Fitting an antibody to a site with a greasy centre and an acidic edge

The site posed a mixed chemical problem: a binder had to cover a patch of aliphatic side chains and methionines while accommodating the aspartates, glutamates and glutamines beside it. Nonpolar surface is generally favorable to bury, whereas a carboxylate is costly to strip of water unless it finds a partner. The target was a bacterial protein known as large polyvalent protein associated domain-containing protein, and the binder was an antibody Fv. All the structures and binding outcomes described here were computed, and none was measured.

Target sequence: MTDQILSGIVCSVQLDDETKENSLVADFREGWSTVYIVKECENYYEFVNDQFPTCETQLNVTGDGPTPQKHATEDLQLMAEIMIHFMQTGMVYPDCTWEHTIH

Starting antibody: VH: EVQLVQSGAEVKKPGESLKISCRGSGYNFTYYGIGWVRQMPGKGLEWMGIIYPSNSRTRYSPSFQGQVTISADKSINTAYLQWSSLKASDTAMYYCARVSFSFEEISYSFDYWGQGTLVTVSS VL: DIQMTQSPSSLSASVGDRVTITCRASQSILYLLNWYQQKPGKTPKLLIYAASSLQSGVPSRFSGSGSGTDFTLTISSLQPEDFATYYCQQYTSPTSISFGQGTKVEIK

Here is the predicted structure of the unmutated complex.
Amino acid sequence: MTDQILSGIVCSVQLDDETKENSLVADFREGWSTVYIVKECENYYEFVNDQFPTCETQLNVTGDGPTPQKHATEDLQLMAEIMIHFMQTGMVYPDCTWEHTIH
Amino acid sequence: EVQLVQSGAEVKKPGESLKISCRGSGYNFTYYGIGWVRQMPGKGLEWMGIIYPSNSRTRYSPSFQGQVTISADKSINTAYLQWSSLKASDTAMYYCARVSFSFEEISYSFDYWGQGTLVTVSS
Amino acid sequence: DIQMTQSPSSLSASVGDRVTITCRASQSILYLLNWYQQKPGKTPKLLIYAASSLQSGVPSRFSGSGSGTDFTLTISSLQPEDFATYYCQQYTSPTSISFGQGTKVEIK
Repeated sequence: MTDQILSGIVCSVQLDDETKENSLVADFREGWSTVYIVKECENYYEFVNDQFPTCETQLNVTGDGPTPQKHATEDLQLMAEIMIHFMQTGMVYPDCTWEHTIH
Repeated sequence: EVQLVQSGAEVKKPGESLKISCRGSGYNFTYYGIGWVRQMPGKGLEWMGIIYPSNSRTRYSPSFQGQVTISADKSINTAYLQWSSLKASDTAMYYCARVSFSFEEISYSFDYWGQGTLVTVSS
Repeated sequence: DIQMTQSPSSLSASVGDRVTITCRASQSILYLLNWYQQKPGKTPKLLIYAASSLQSGVPSRFSGSGSGTDFTLTISSLQPEDFATYYCQQYTSPTSISFGQGTKVEIK
């Protein structure tokens, strides 16, 4: 289960609702994770780590470019909570912090 | 191999404090949660709460909130369940279990269990 | 609070029988249901997770099905070592975990 992340078999997960208007994308690399949620195609919610909410230390989490530490976590269980909540409700997890932008 | 080894059986009197332990081995302890489950004599399984040892985040069942304390010491791969003042009704078997999240199925389970700690509280 | 109700509370069956145990949730839990086996005097063991996924090392005679509110554990050909109590468990969030009351399976 979690061993797939630890072995590098699973590096990215995407969850979509039936309409494709709402989606979650999570990335995992070397014990770190980041996640964002898209609502109604244009509303982007990026995870903010409450332990490091202003930390700009750059990490390689996505493999596509740097991720500031404020947008990453080592708490895989929190990531699981976020993902399950999205699957059940289609919403951002209310028990953590998000930065909202519109594209 | 994944193992959860719990502390030994306890015989206590009402009003005494108690802290029982669960030590994980054979995996990275901080990558998984630890859940606590009570089984009263002749009864079914009851979830008590969960801890995430990486940052000590805890979640309690409403039935056990304020009744017990769950903690962990990740430097020794150990989770704890404790009472400040035992009652006779706390007599039960207490299991710890590893919380596993399947990123492929998007689901939780208790995939490995400790052997249980029998706690007996009698006057 | 999500209540899980198992049926039957107990059953007796012969070696080789097909055994079906049901679990009903008080509200939809999607597929977020697990099955555990607890043999007398032993610790629980995970059998099925995510409603239908077989845990590693579990014999293929065990299978799970269902989604939403109605779930089934099936033992296709009951063996003597399957004498145990079986529990379903919903796990929809870190604060919403509950077990069914259990189904005791006795071998005739």

Numbering runs sequentially along each chain and follows no antibody scheme. Binder residues are marked heavy or light, and all others belong to the target.

In the starting model, the third heavy loop laid heavy F101, F103, I106 and Y108 over a surface centred on the target helix bearing A80, M83, I84 and M87. The second heavy loop faced D75 and E81, the first lay against the amino-terminal helix, and the light chain sat mainly around I84, M87 and Q88. Each design carried one edit to the incumbent, the best design up to that point, and was compared with it.

The first design made the edit heavy Y52S in the second heavy loop, where the tyrosine had rested against Q77. Predicted binding was stronger, and this design became the incumbent. The serine still touched Q77 and added a hydrogen bond to D75. Nearby, heavy Y31 gained contacts with G31 and L76, and heavy Y32 with L6, suggesting that removal of the ring let the neighboring loop settle closer.

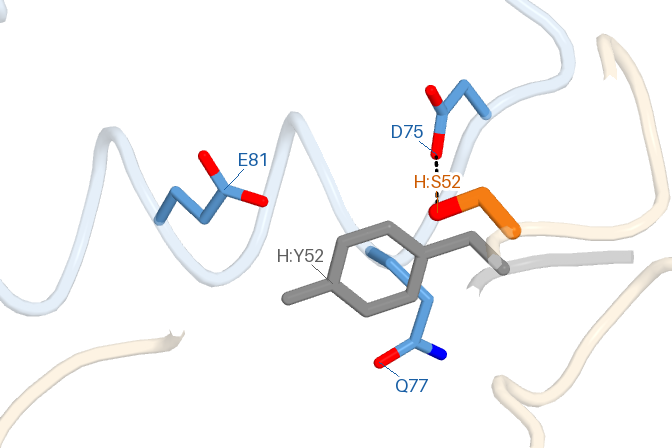
Heavy Y52S is shown with the old side chain in gray, the new one in orange, and target D75, Q77 and E81 in blue. In every panel, a dashed line is a polar contact in that particular model; some don't hold up in repeat predictions, and the text doesn't count them.

Heavy S52Q put a longer amide in place of the serine that bonded to D75 and touched Q77. The edit was predicted to be neutral, so serine stayed. Glutamine lay against D75 without the hydrogen bond, and heavy Y31 lost G31 and L76 while the light chain gained contacts at M87 and Q88. The serine's hydrogen bond was apparently dispensable.

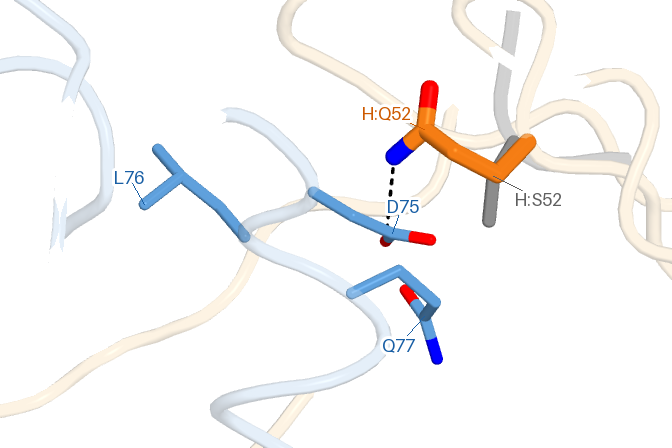
Heavy S52Q is shown beside target D75, L76 and Q77.

In the third heavy loop, heavy Y108R replaced a tyrosine that covered A80 and I84 and hydrogen-bonded to the backbone of E81. By the model, this design was far less likely to bind, and it was dropped. No reliable arrangement of the complex emerged, so there were no new contacts to inspect. A long, positively charged side chain may have been hard to accommodate against this nonpolar helix face.

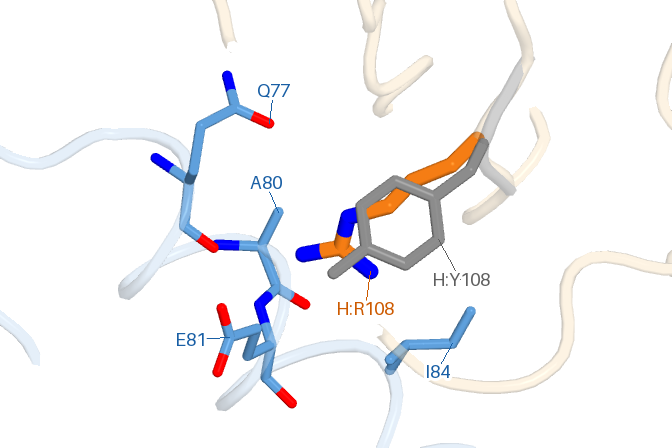
Heavy Y108R is laid onto the incumbent's pose, with target Q77, A80, E81 and I84.

Heavy F101N exchanged a ring for a small amide in the same loop. The phenylalanine had packed against A80, M83 and I84, with a backbone hydrogen bond to T2. Predicted binding was much weaker, and the incumbent stood. The model could not place this antibody with confidence. Most likely, asparagine was too small and polar to cover the hydrophobic centre of the site.

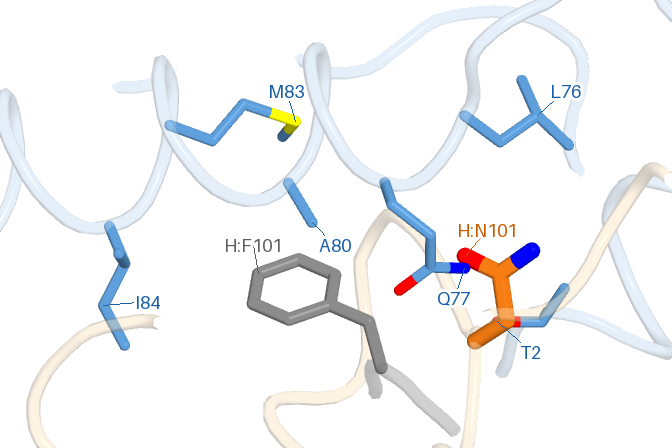
Heavy F101N is superimposed on the incumbent's pose, among target T2, L76, Q77, A80, M83 and I84.

Back in the second heavy loop, heavy R59W changed an arginine that formed salt bridges with E81 and D95 and a hydrogen bond with Y93. The design was predicted to bind more weakly and was set aside. Tryptophan merely leaned on E81, and the bond from heavy S52 to D75 disappeared, along with some contacts of the first heavy loop. Aromatic bulk seemed a poor substitute for a charged partner at this acidic edge.

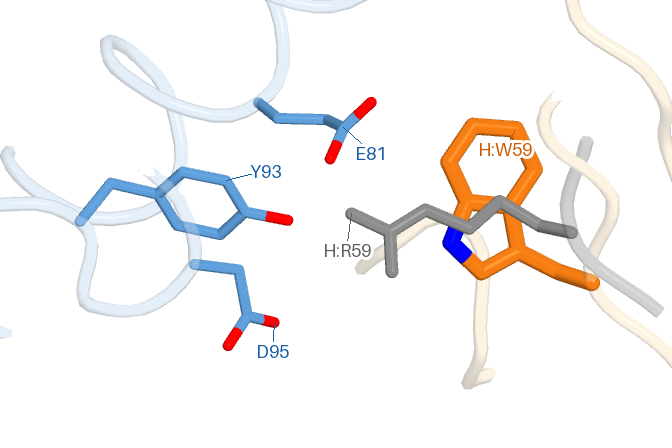
Heavy R59W is shown with target E81, Y93 and D95.

Heavy Y108E placed an acid where the tyrosine lay over A80 and I84 and bonded to the E81 backbone. This edit was predicted to be beneficial and was carried forward with heavy Y52S. Glutamate kept the contacts with A80 and I84, presumably through its methylene groups. Heavy V99 now reached Q77, and light L30 and L32 reached Q88, although heavy Y32 lost L6 and light T92 lost its backbone hydrogen bond to Q88. A slimmer side chain may have let the surfaces fit better. No salt bridge appeared, and the contacts did not explain why glutamate fared so differently from arginine.

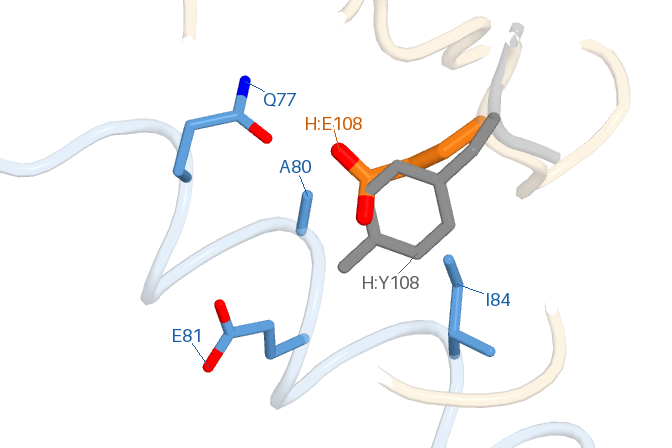
Heavy Y108E is shown against target Q77, A80, E81 and I84.

In the first light loop, light L32F enlarged a leucine that touched I84 and Q88. Predicted binding was about the same, and leucine was retained. The ring kept both contacts and added M87, as did light L30 and Y31, but heavy I106 lost I84 and heavy V99 lost Q77. The extra bulk appeared to redistribute the packing without improving it.

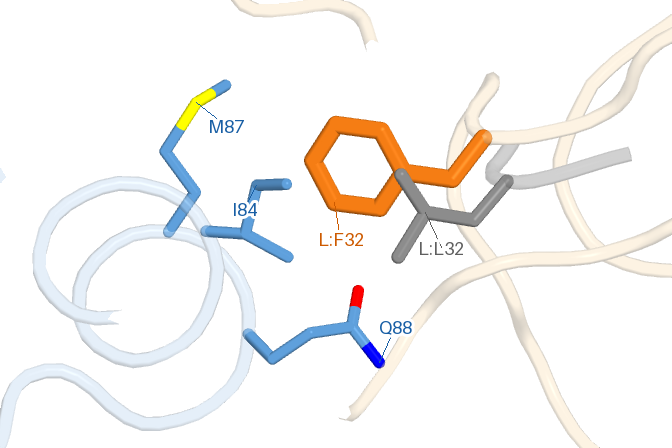
Light L32F is shown with target I84, M87 and Q88.

Heavy S52Y restored the original tyrosine in place of the serine bonded to D75, now with heavy E108 present. The design was predicted to bind much more weakly and was discarded. The ring returned to Q77 and the hydrogen bond vanished. Heavy Y31 also lost its packing with G31, heavy Y32 with T2, and heavy N55 with D75. Since glutamine had been tolerated without that bond, the likelier trouble was a rigid ring holding its neighbors away from the target.

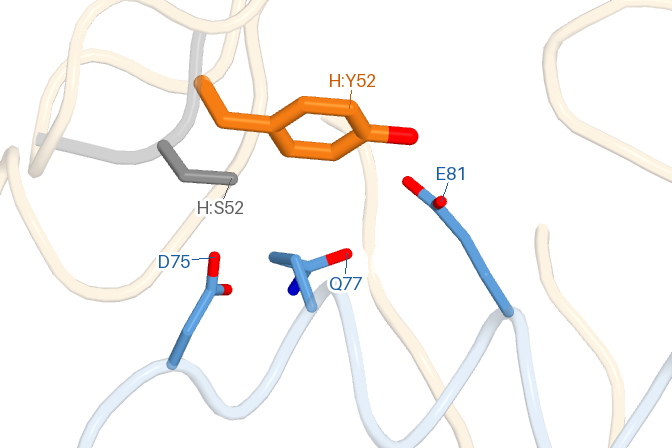
Heavy S52Y is shown near target D75, Q77 and E81.

Heavy E104D shortened an acid in the third heavy loop that only grazed M1 and Q4. The model predicted a neutral effect, leaving the incumbent in place. Aspartate made no persistent contact with the target, as might be expected at a peripheral position with little to lose.

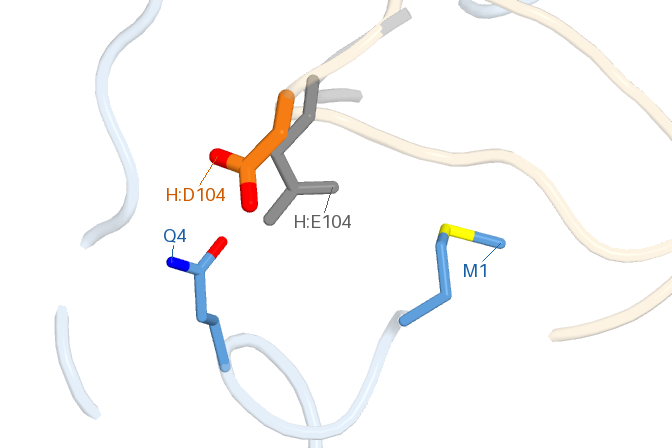
Heavy E104D is shown with target M1 and Q4.

Heavy R57T altered a second-loop arginine that formed salt bridges with D75 and E81 and lay against L78. The edit was predicted to be strongly deleterious and was not kept. Threonine scarcely reached D75, and despite some new contacts elsewhere, heavy F101 and I106 lost I84 and heavy F103 lost M83. The arginine probably both compensated the acids and helped to seat the hydrophobic loop.

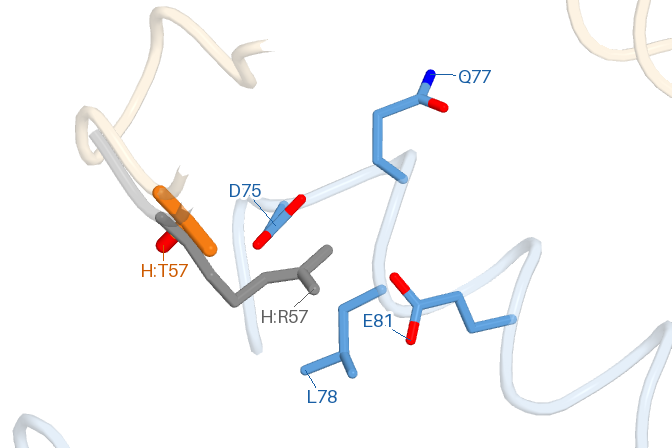
Heavy R57T is shown among target D75, Q77, L78 and E81.

Close by, heavy N55D turned an amide into a carboxylate of nearly the same shape. The asparagine had touched D75 and hydrogen-bonded to it. Predicted binding was far weaker, so asparagine stayed. The antibody adopted a different pose, with the new aspartate near another acid, E30. Losing a hydrogen-bond donor and setting a negative charge against D75 plausibly disfavored the original arrangement.

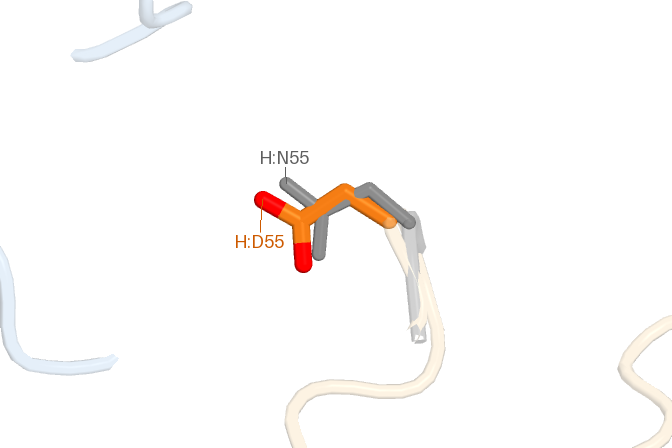
Heavy N55D is shown with the incumbent laid onto the new pose, and no target residue close enough to draw.

Heavy E108L substituted a hydrocarbon side chain for the glutamate resting on A80 and I84. The design was predicted to bind about as tightly as the incumbent, which was retained. Leucine touched the same residues, and light Y31 gained M87 while heavy F101, F103 and I106 each lost some packing. This suggested that the earlier gain at heavy 108 owed more to replacing the ring than to adding negative charge.

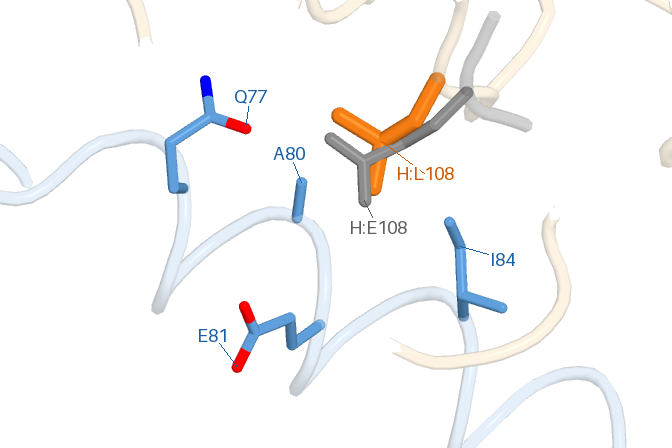
Heavy E108L is shown against target Q77, A80, E81 and I84.

Heavy R57D reversed the charge of the arginine that paired with D75 and E81 and contacted L78. The model made this design much less likely to bind, and it was rejected. The pose changed, leaving the aspartate close to the like charge of E74. Together with the threonine result, this pointed to a need for a long, positive side chain here.

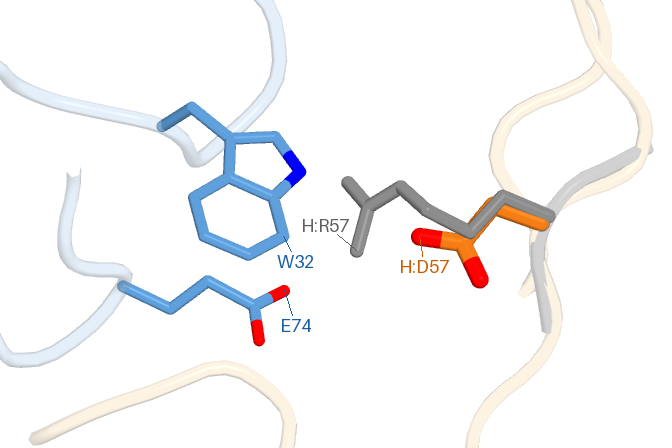
Heavy R57D is shown with the incumbent laid onto the new pose, beside target W32 and E74.

In the first heavy loop, heavy Y32E replaced a tyrosine that packed against T2 and hydrogen-bonded to both the backbone and side chain of D3. Predicted binding was essentially unchanged, and tyrosine stayed. Glutamate only brushed M1, T2 and Q77, while heavy F101 traded a backbone hydrogen bond with T2 for one with M1. The target's amino terminus may have been adaptable enough to offset the loss.

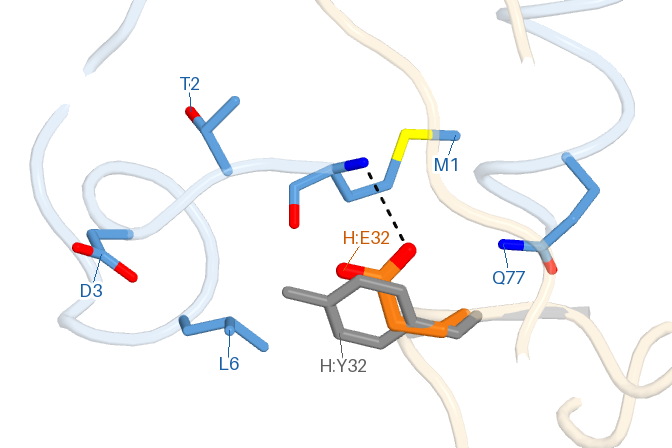
Heavy Y32E is shown with target M1, T2, D3, L6 and Q77.

Light P94F changed a proline in the third light loop that lay against E81. This edit was predicted to be neutral and was not adopted. Phenylalanine found no stable contact with the target. Among other shifts, light S93 gained I84 and heavy E108 bonded to Q77, while heavy F103 lost T2 and M83. Either the proline's contact mattered little or these changes balanced out.

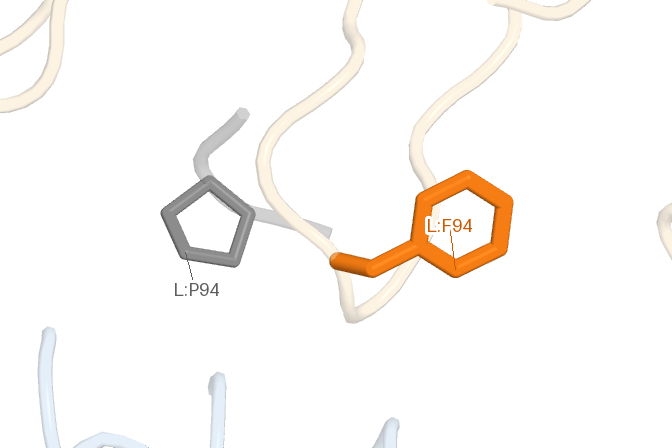
Light P94F is shown with the incumbent laid onto the new pose, where no target residue is near enough to appear.

Heavy I106L moved the branch point of a third-loop side chain that touched L15, M83, I84 and M87. By the model, the design was about as likely to bind, so isoleucine remained. Leucine kept only L15, but light L30 and Y31 picked up M87, which may have compensated in part.

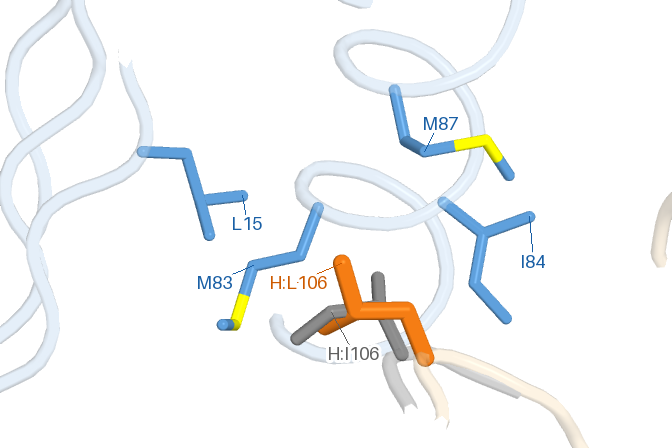
Heavy I106L is shown with target L15, M83, I84 and M87.

The best design overall carried heavy Y52S and heavy Y108E. It was predicted to bind much more tightly than the starting antibody, and its interface was modelled with confidence.

Final antibody: VH: EVQLVQSGAEVKKPGESLKISCRGSGYNFTYYGIGWVRQMPGKGLEWMGIISPSNSRTRYSPSFQGQVTISADKSINTAYLQWSSLKASDTAMYYCARVSFSFEEISESFDYWGQGTLVTVSS VL: DIQMTQSPSSLSASVGDRVTITCRASQSILYLLNWYQQKPGKTPKLLIYAASSLQSGVPSRFSGSGSGTDFTLTISSLQPEDFATYYCQQYTSPTSISFGQGTKVEIK

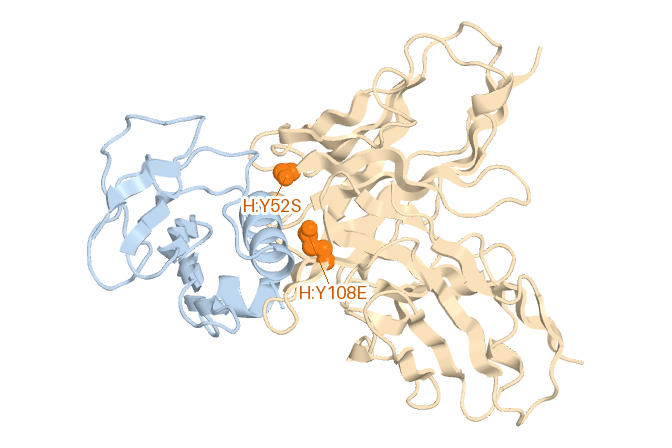
The whole final complex is shown with the target in pale blue, the binder in pale orange, and the side chains changed by heavy Y52S and Y108E as orange spheres.

Taken together, the predictions favored hydrophobic cover over A80, M83, I84 and M87, supplied mainly by heavy F101, F103 and I106. Phenylalanine was strongly preferred to a small amide at heavy 101, and either isoleucine or leucine served at heavy 106. Heavy F103 was never edited, so its role rested on contacts alone. Along the acidic edge formed by D75, E81 and D95, the predictions favored arginines at heavy 57 and 59 and a neutral hydrogen-bond donor at heavy 55.

Between these anchors, the model preferred side chains slimmer than tyrosine: serine or glutamine at heavy 52, and glutamate or leucine at heavy 108. Heavy 32 and 104 and light 32 and 94 each tolerated the substitution tried, without a predicted gain. The changes to avoid, by these predictions, were tyrosine at heavy 52, arginine at heavy 108, an acid at heavy 55 or 57, and the loss of the heavy F101 ring or of either arginine facing the target's acids.